The target is a putative zinc ribbon domain-containing protein from Eubacteriales.

Target sequence: MKICIACGMPMKKKEDYAMEDESKDYCIYCARPDGSMQSYEEKLMGMTEFIIRTQGLDKEAAENAAKGMMEKLPAWK

Starting nanobody binder, numbered sequentially along the chain: QVQLQESGGGSVQAGGSLTLSCAASGYTDDIFAMGWFRQAPGKENEGVAAILGVLGVTTYADSVKGRFTISRDNAKDTVYLRMNSLKPEDTAIYYCASTTKFDFRNDKNRYWGQGTQVTVSS

Here is the predicted structure of the unmutated complex.
């Protein structure tokens, strides 16, 4: 099991990996349609929206939390 | 396949403290985010606090910052909401929620508890 370098999600099965390719170190939710990894700005926007919708917090709180998560992850150090 | 059980609700006077617990069971290894929502009578459901990812990044609604603290046990299947300096405005049903994947568009990834009542009297 590997941890996605871009969002920290555990990748337990092939379907979790970008392009279902277990050689990738980032997950399907952090990939673009062509299989490349999202940019910092794309991932920040997506992670902020994730927090707003799943945790019901305002944009400023969600964005700050998203930045806090990302700064600790390998893709964005 | 995650079940959430809240506990710790009750009645307190303004200025008092309560700690809520949310125990997750089932396939808890897949949990990516856990948090608390509340709904007061006649008001919309609102997010209160969340703990996110493996590293446990915490975030709070402005209305509770400095008074409420979310934390998680070492096994990462129980979260707590320590509520200090409670106000009558904090009166609500408090719900625990979890998300197992970083895909908010799939309702199968989101789970809710049944809620626990918190009542703060003047």

All structures and binding outcomes described here are computational predictions, and none comes from an experiment.

The first variant, V57A, shortens a valine in the binder's CDR2 that rests against Ala65 and Met69 on a target helix. Taken alone, this swap is predicted to bind the target less tightly than the starting design, and it is dropped. Ala57 still reaches Met69 but loses Ala65, which suggests that valine's branched side chain is needed to span the two.

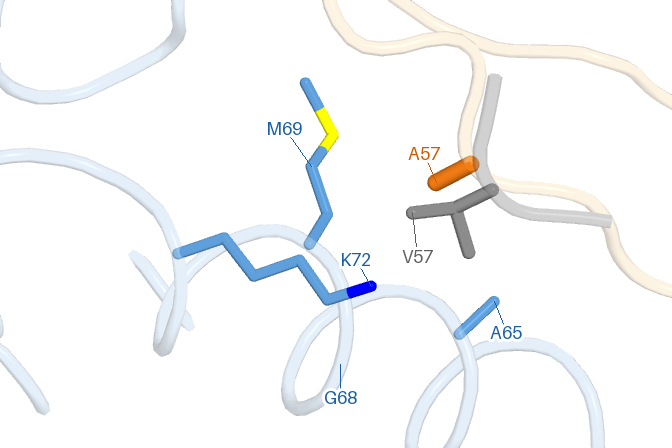
V57A beside target Ala65, Gly68, Met69 and Lys72, with the old side chain in gray, the new one in orange and target residues in blue. Each close-up shows one of several predicted models, with close polar atoms joined by dashes; only those that persist from model to model count as bonds in the text.

F32Y+L55W+R110W enlarges a residue in each CDR. Binder Phe32 contacts target Met9, Phe50 and Met69, while Leu55 lies against target Lys72 and Arg110 against target Thr54. With these swaps, the modelled complex seems far more loosely bound, and they are discarded. The variant has no reliable placement on the target. The added bulk may be hard to accommodate, but no single swap can be blamed.

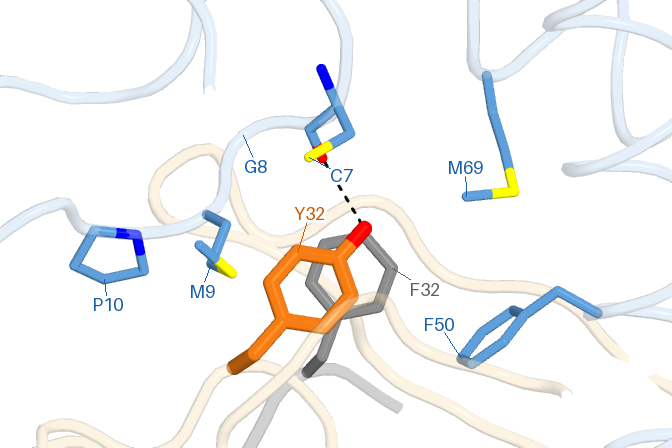
F32Y with target Cys7, Gly8, Met9, Pro10, Phe50 and Met69.

L55V trims the CDR2 leucine that touches target Lys72. By prediction, the variant should bind about as well as the starting design, which stays in place. Val55 keeps the Lys72 contact, and binder Asp29 gains a salt bridge to target Lys12. The shorter side chain appears sufficient to meet the lysine.

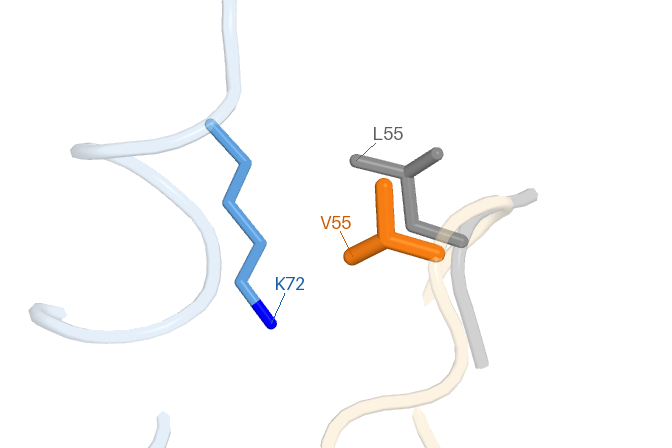
L55V next to target Lys72.

F32N+T59Y+T99Q alters the binder's Phe32 along with two threonines. Thr59, in CDR2, contacts target Leu57 and Ala65 and hydrogen-bonds to the backbone of Ala61, while Thr99, in CDR3, sits against target Phe50. The combination is predicted to hurt binding severely and is set aside. No dependable binding geometry emerges. Polar amides beside a hydrophobic surface and a large ring in place of Thr59 are both plausible liabilities.

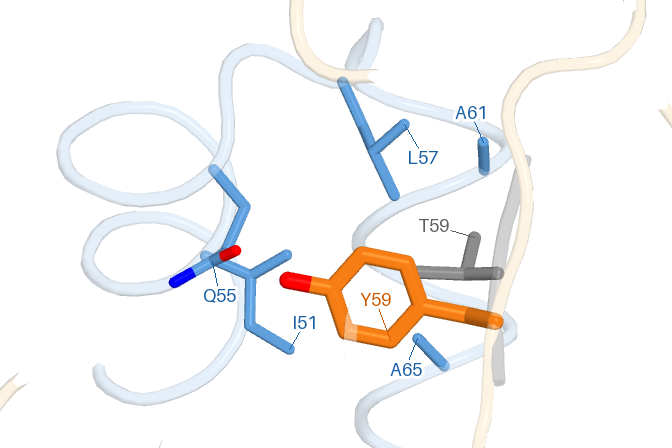
T59Y with target Ile51, Gln55, Leu57, Ala61 and Ala65.

F32A removes the CDR1 ring that lies against target Met9, Phe50 and Met69. The swap seems to help predicted binding, and this variant becomes the best design so far. Ala32 touches only Met9. Elsewhere, binder Asp29 pairs with target Lys12, Leu55 reaches target Leu73 and Thr99 reaches target Thr54, while Phe102 leaves target Lys43. One reading is that the ring crowded the interface, and that a small nonpolar residue lets the neighboring loops settle more favorably.

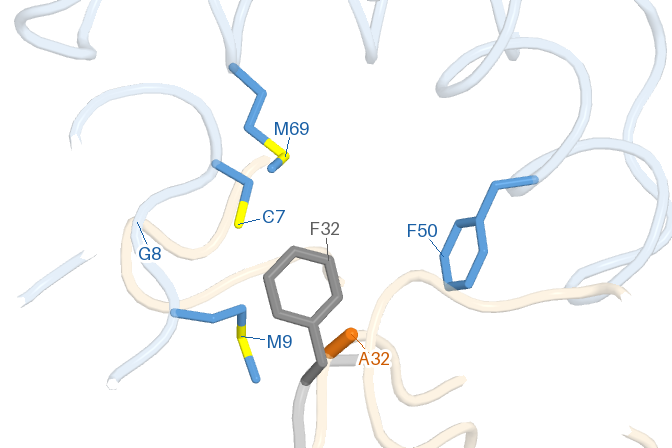
F32A with target Cys7, Gly8, Met9, Phe50 and Met69.

D107A neutralizes a CDR3 aspartate that has no persistent contact with the target. On its own, this variant may well bind as tightly as the best design so far, according to the prediction, and it is not adopted. Ala107 only grazes target Arg53 and Thr54, consistent with a peripheral position whose charge matters little.

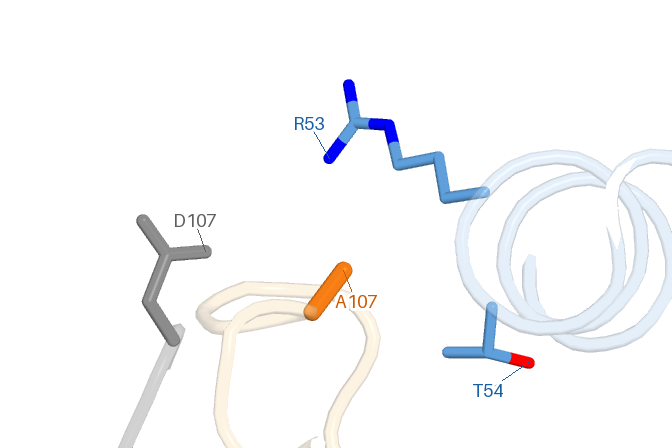
D107A near target Arg53 and Thr54, with the old binder laid onto the new pose.

L55V is now made in the Ala32 background, where binder Leu55 touches both Lys72 and Leu73 of the target. With this swap, the predicted complex seems more tightly bound, and Val55 is carried forward. The valine contacts Lys72 alone, and the salt bridge from binder Asp29 to target Lys12 disappears, so the contacts do not explain the gain. Since the same swap was neutral alongside Phe32, its effect appears to depend on the surrounding residues.

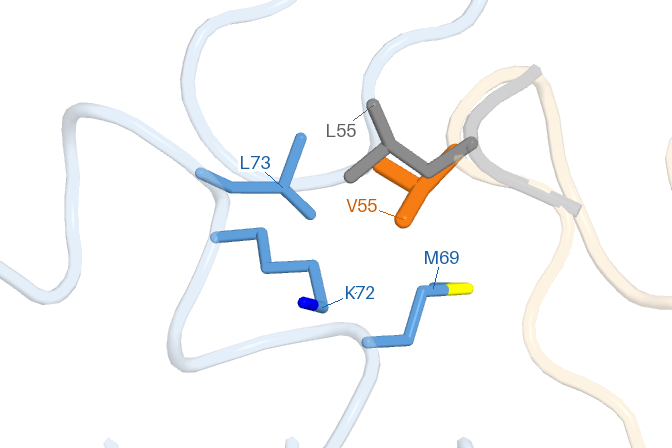
L55V with target Met69, Lys72 and Leu73.

N109Y puts an aromatic ring in place of a CDR3 asparagine with no lasting target contact. The variant is expected to bind far less tightly than the best design so far and is dropped. It cannot be positioned on the target with confidence. Asn109 may help shape the loop, or tyrosine may be too large for the space, but there are no contacts to decide between these explanations.

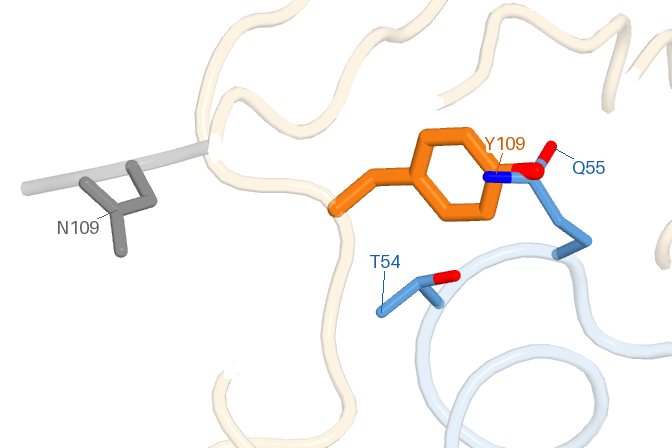
N109Y near target Thr54 and Gln55, with the variant laid onto the earlier design's pose.

F102L replaces a CDR3 phenylalanine that now sits among target Cys7, Met9, Met47, Phe50 and Met69. The swap seems to weaken computed binding, so Phe102 stays. Leu102 keeps the first four partners but exchanges Met69 for target Tyr29, while binder Val55 picks up Met69. A broad aromatic ring probably fills this sulfur-rich, hydrophobic site better than a smaller aliphatic side chain.

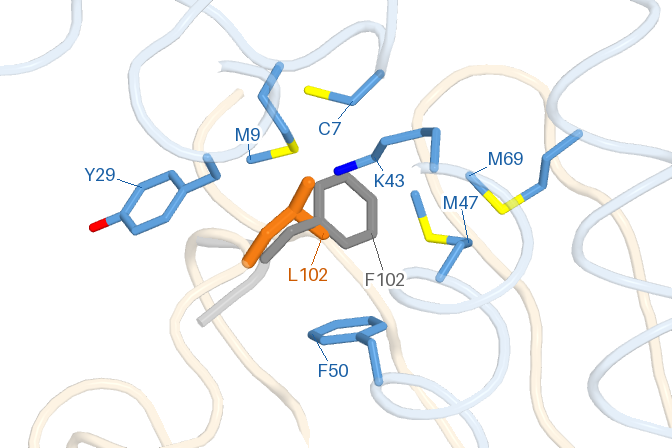
F102L with target Cys7, Met9, Tyr29, Lys43, Met47, Phe50 and Met69.

L52F+K101R+R105E combines one swap in CDR2 with two in CDR3. Binder Leu52 contacts target Ile51, Lys101 forms a salt bridge with target Asp16 and leans on Tyr29, and Arg105 just brushes target Glu49. Together the swaps are predicted to hurt binding badly, and none is kept.

Phe52 spreads across target Ile51, Gln55, Ala65 and Met69. Arg101 keeps the salt bridge but loses Tyr29, and Glu105 grazes target Arg53. Some contacts are gained elsewhere, but binder Ala33, Phe37 and Thr99 lose target Phe50, Gly56 and Thr54, respectively. The larger ring may push the binder out of its seat, although the CDR3 swaps could equally contribute.

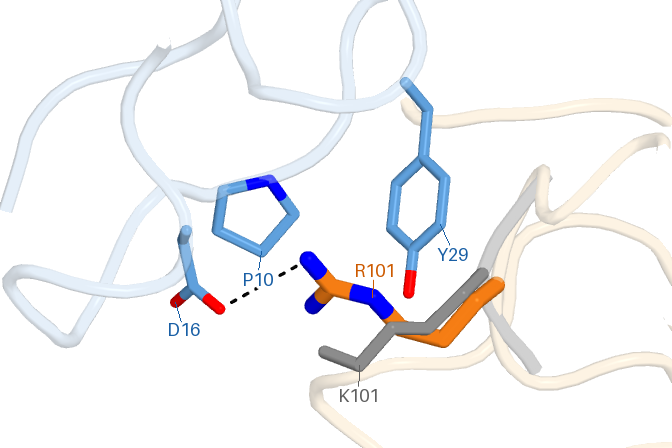
K101R with target Pro10, Asp16 and Tyr29.

L52Y+V55Y+F102T introduces tyrosines where the binder's CDR2 meets target Ile51 and Lys72, and puts threonine in place of the ring in the hydrophobic site around target Met47 and Phe50. As a set, these swaps are predicted to leave the binder much less tightly bound than the best design so far, and they are discarded. No trustworthy pose is found. Threonine would fill the site even less fully than leucine, but its effect cannot be separated from that of the tyrosines.

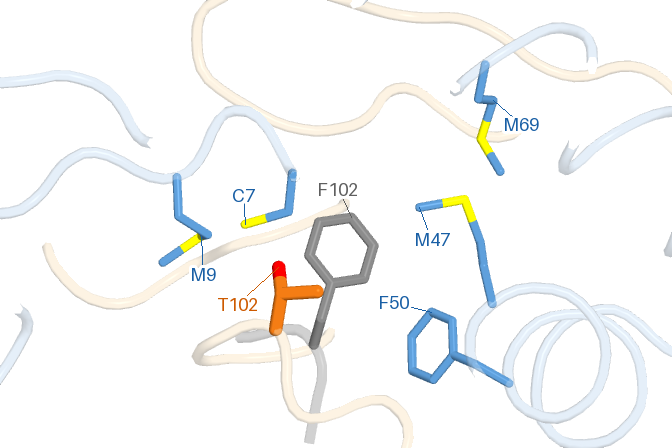
F102T with target Cys7, Met9, Met47, Phe50 and Met69.

L52F+F104P+R110E changes the binder's leucine beside target Ile51 and two CDR3 residues. Phe104 lies on target Glu49, Phe50 and Arg53, and Arg110 rests on target Thr54 and hydrogen-bonds to its backbone. With these swaps, the computed complex seems far looser, and the variant is set aside.

Phe52 again extends to target Gln55, Ala65 and Met69, and binder Ala33 and Phe37 again lose target Phe50 and Gly56. Pro104 shifts its packing to target Tyr29 and makes a backbone hydrogen bond to Arg53. Glu110, whose carboxylate cannot donate a hydrogen bond as arginine does, has no stable partner. These losses plausibly outweigh the new contacts, which include a salt bridge from binder Asp29 to target Lys12.

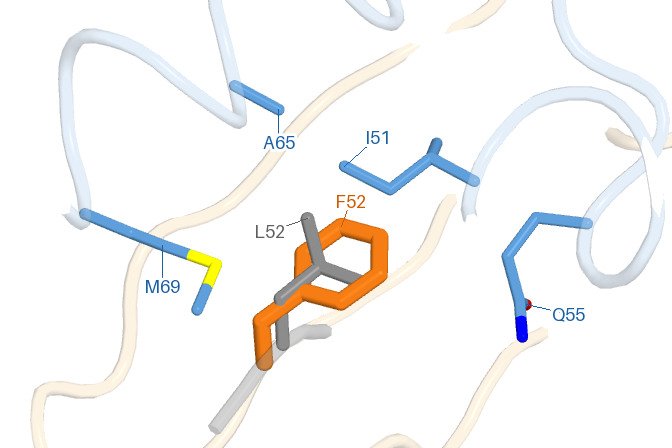
L52F with target Ile51, Gln55, Ala65 and Met69.

L52I+F104V+D107A alters the same leucine beside target Ile51, the ring on target Glu49, Phe50 and Arg53, and the aspartate that lacks a steady partner. The variant should, by prediction, bind more tightly than the best design so far, and all three swaps are carried forward.

Ile52 keeps Ile51, and Ala107 stays clear of the target. Val104 retains Glu49 and Phe50 and forms a backbone hydrogen bond to Arg53. Binder Arg110 also bonds to the backbone of Arg53, and Val57 gains target Gly68. Compact branched side chains may let the loops sit closer to the target helices. D107A was neutral earlier, which points toward the other two swaps, though neither is tested alone.

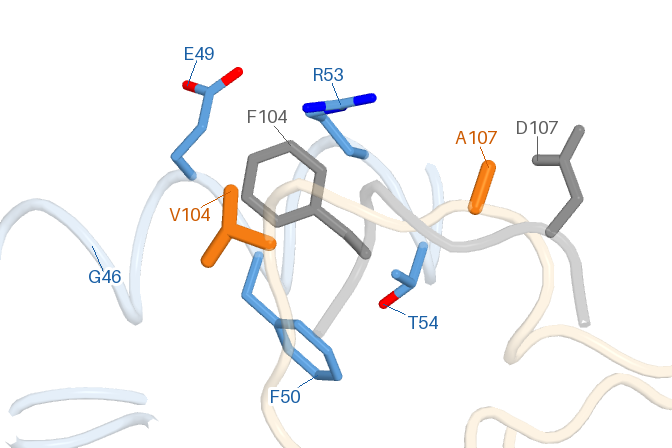
F104V and D107A with target Gly46, Glu49, Phe50, Arg53 and Thr54.

N109Y is made in this updated binder, where Asn109 still has no sustained contact with the target. The swap seems to hurt predicted binding greatly, and asparagine is retained. Once more the complex has no reliable pose. The same result in two backgrounds suggests that a position can be sensitive without touching the target, though the cause remains unclear.

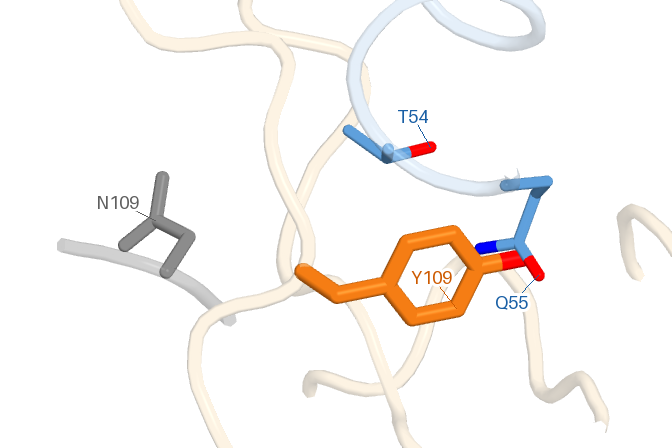
N109Y beside target Thr54 and Gln55, with the variant superimposed on the earlier design's pose.

I52F+K101R+R105E replaces the binder's isoleucine against target Ile51, its lysine on target Asp16 and Tyr29, and an arginine that now has no regular partner. Predicted binding appears much weaker, and the swaps are dropped.

Phe52 adds target Gln55, and Glu105 lightly touches target Arg53. Arg101 keeps both of lysine's partners, reaches target Met9 and hydrogen-bonds to the backbone of Pro10. Binder Ala107 and Asn109 also gain contacts. However, Phe37 loses target Gly56, and Thr59 and Arg110 lose their hydrogen bonds to the backbones of target Ala61 and Arg53. The new contacts may come at the cost of a better overall fit.

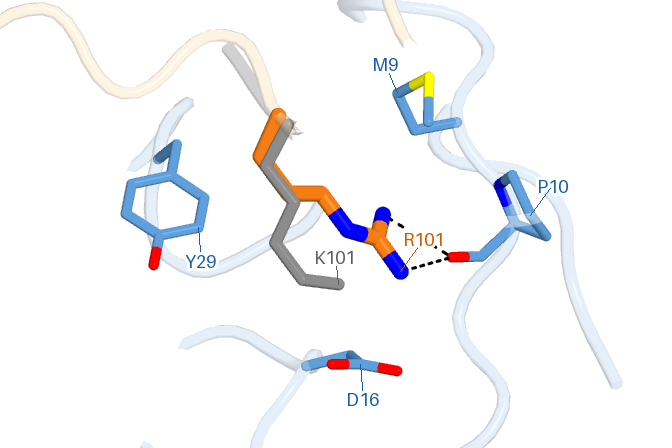
K101R with target Met9, Pro10, Asp16 and Tyr29.

V104P replaces the CDR3 valine that contacts target Glu49 and Phe50 and hydrogen-bonds through its backbone to Arg53. Taken alone, this variant may well bind less tightly than the best design so far, the prediction indicates, so Val104 stays. Pro104 preserves the hydrogen bond but loses both packing contacts. Its ring, tied back onto the main chain, probably cannot reach the helix surface that valine and phenylalanine both cover.

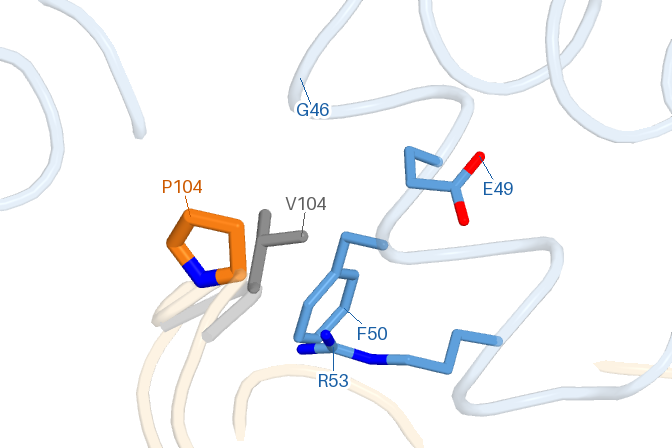
V104P with target Gly46, Glu49, Phe50 and Arg53.

T99I+K101R+R105E lies entirely in CDR3. Binder Thr99 touches target Phe50 and Thr54, Lys101 engages target Asp16 and Tyr29, and Arg105 has no consistent contact. With these swaps, the modelled complex seems far more loosely bound, and they are not kept. Ile99 and Arg101 retain the same partners, Glu105 has none, and the only loss is between binder Phe37 and target Gly56. The contacts do little to explain so large a drop. All three variants containing K101R+R105E fare poorly, which casts suspicion on the pair without isolating either swap.

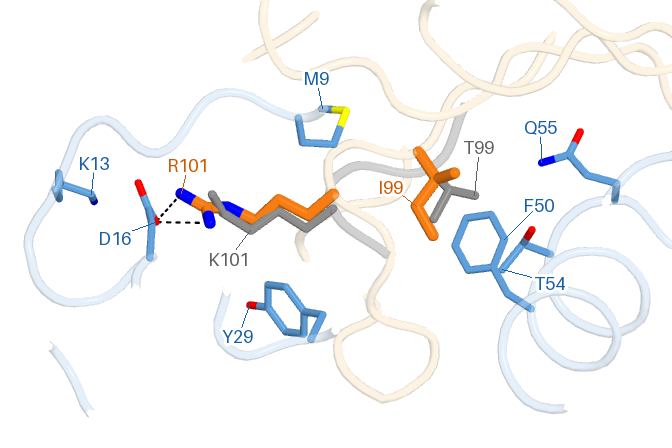
K101R and T99I with target Met9, Lys13, Asp16, Tyr29, Phe50, Thr54 and Gln55.

The best design overall carries F32A+L52I+L55V+F104V+D107A. It is predicted to bind far more tightly than the starting nanobody, and its interface is modelled with confidence.

Final sequence: QVQLQESGGGSVQAGGSLTLSCAASGYTDDIAAMGWFRQAPGKENEGVAAIIGVVGVTTYADSVKGRFTISRDNAKDTVYLRMNSLKPEDTAIYYCASTTKFDVRNAKNRYWGQGTQVTVSS

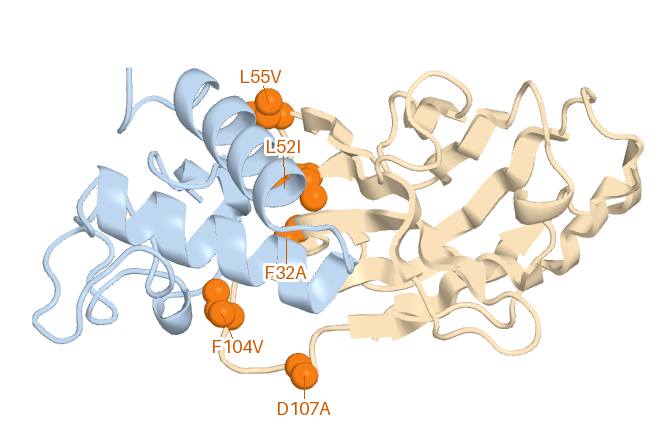
The whole final complex, with the target in pale blue, the binder in pale orange and side chains that differ from the start as orange spheres.

The predictions favor a binder that meets this target with one aromatic anchor surrounded by compact, mostly nonpolar side chains. The anchor is Phe102, set among target Cys7, Met9, Met47 and Phe50, where leucine does less well. Nearby, binder position 32 does better as alanine than as phenylalanine. In CDR2, branched aliphatic residues suit the target's helical surface: Ile52 on Ile51, Val55 on Lys72 and Leu73, and Val57 on Ala65, Gly68 and Met69. In CDR3, Val104 covers target Glu49 and Phe50, and Thr99 meets Phe50 and Thr54.

The favored design also keeps the salt bridge from binder Lys101 to target Asp16, and hydrogen bonds from Thr59 and Arg110 to the backbones of target Ala61 and Arg53. Framework Phe37 lies on target Gln55 and Gly56, and the Gly56 contact is missing from several of the poorest variants.

Single swaps argue against alanine at binder position 57, proline at 104 and tyrosine at 109. Aromatic rings at 52 or 55 and the K101R+R105E pair also look unfavorable, though they are seen only alongside other swaps. Throughout, the predictions appear to reward a close fit of the whole interface more than extra contacts from a larger side chain.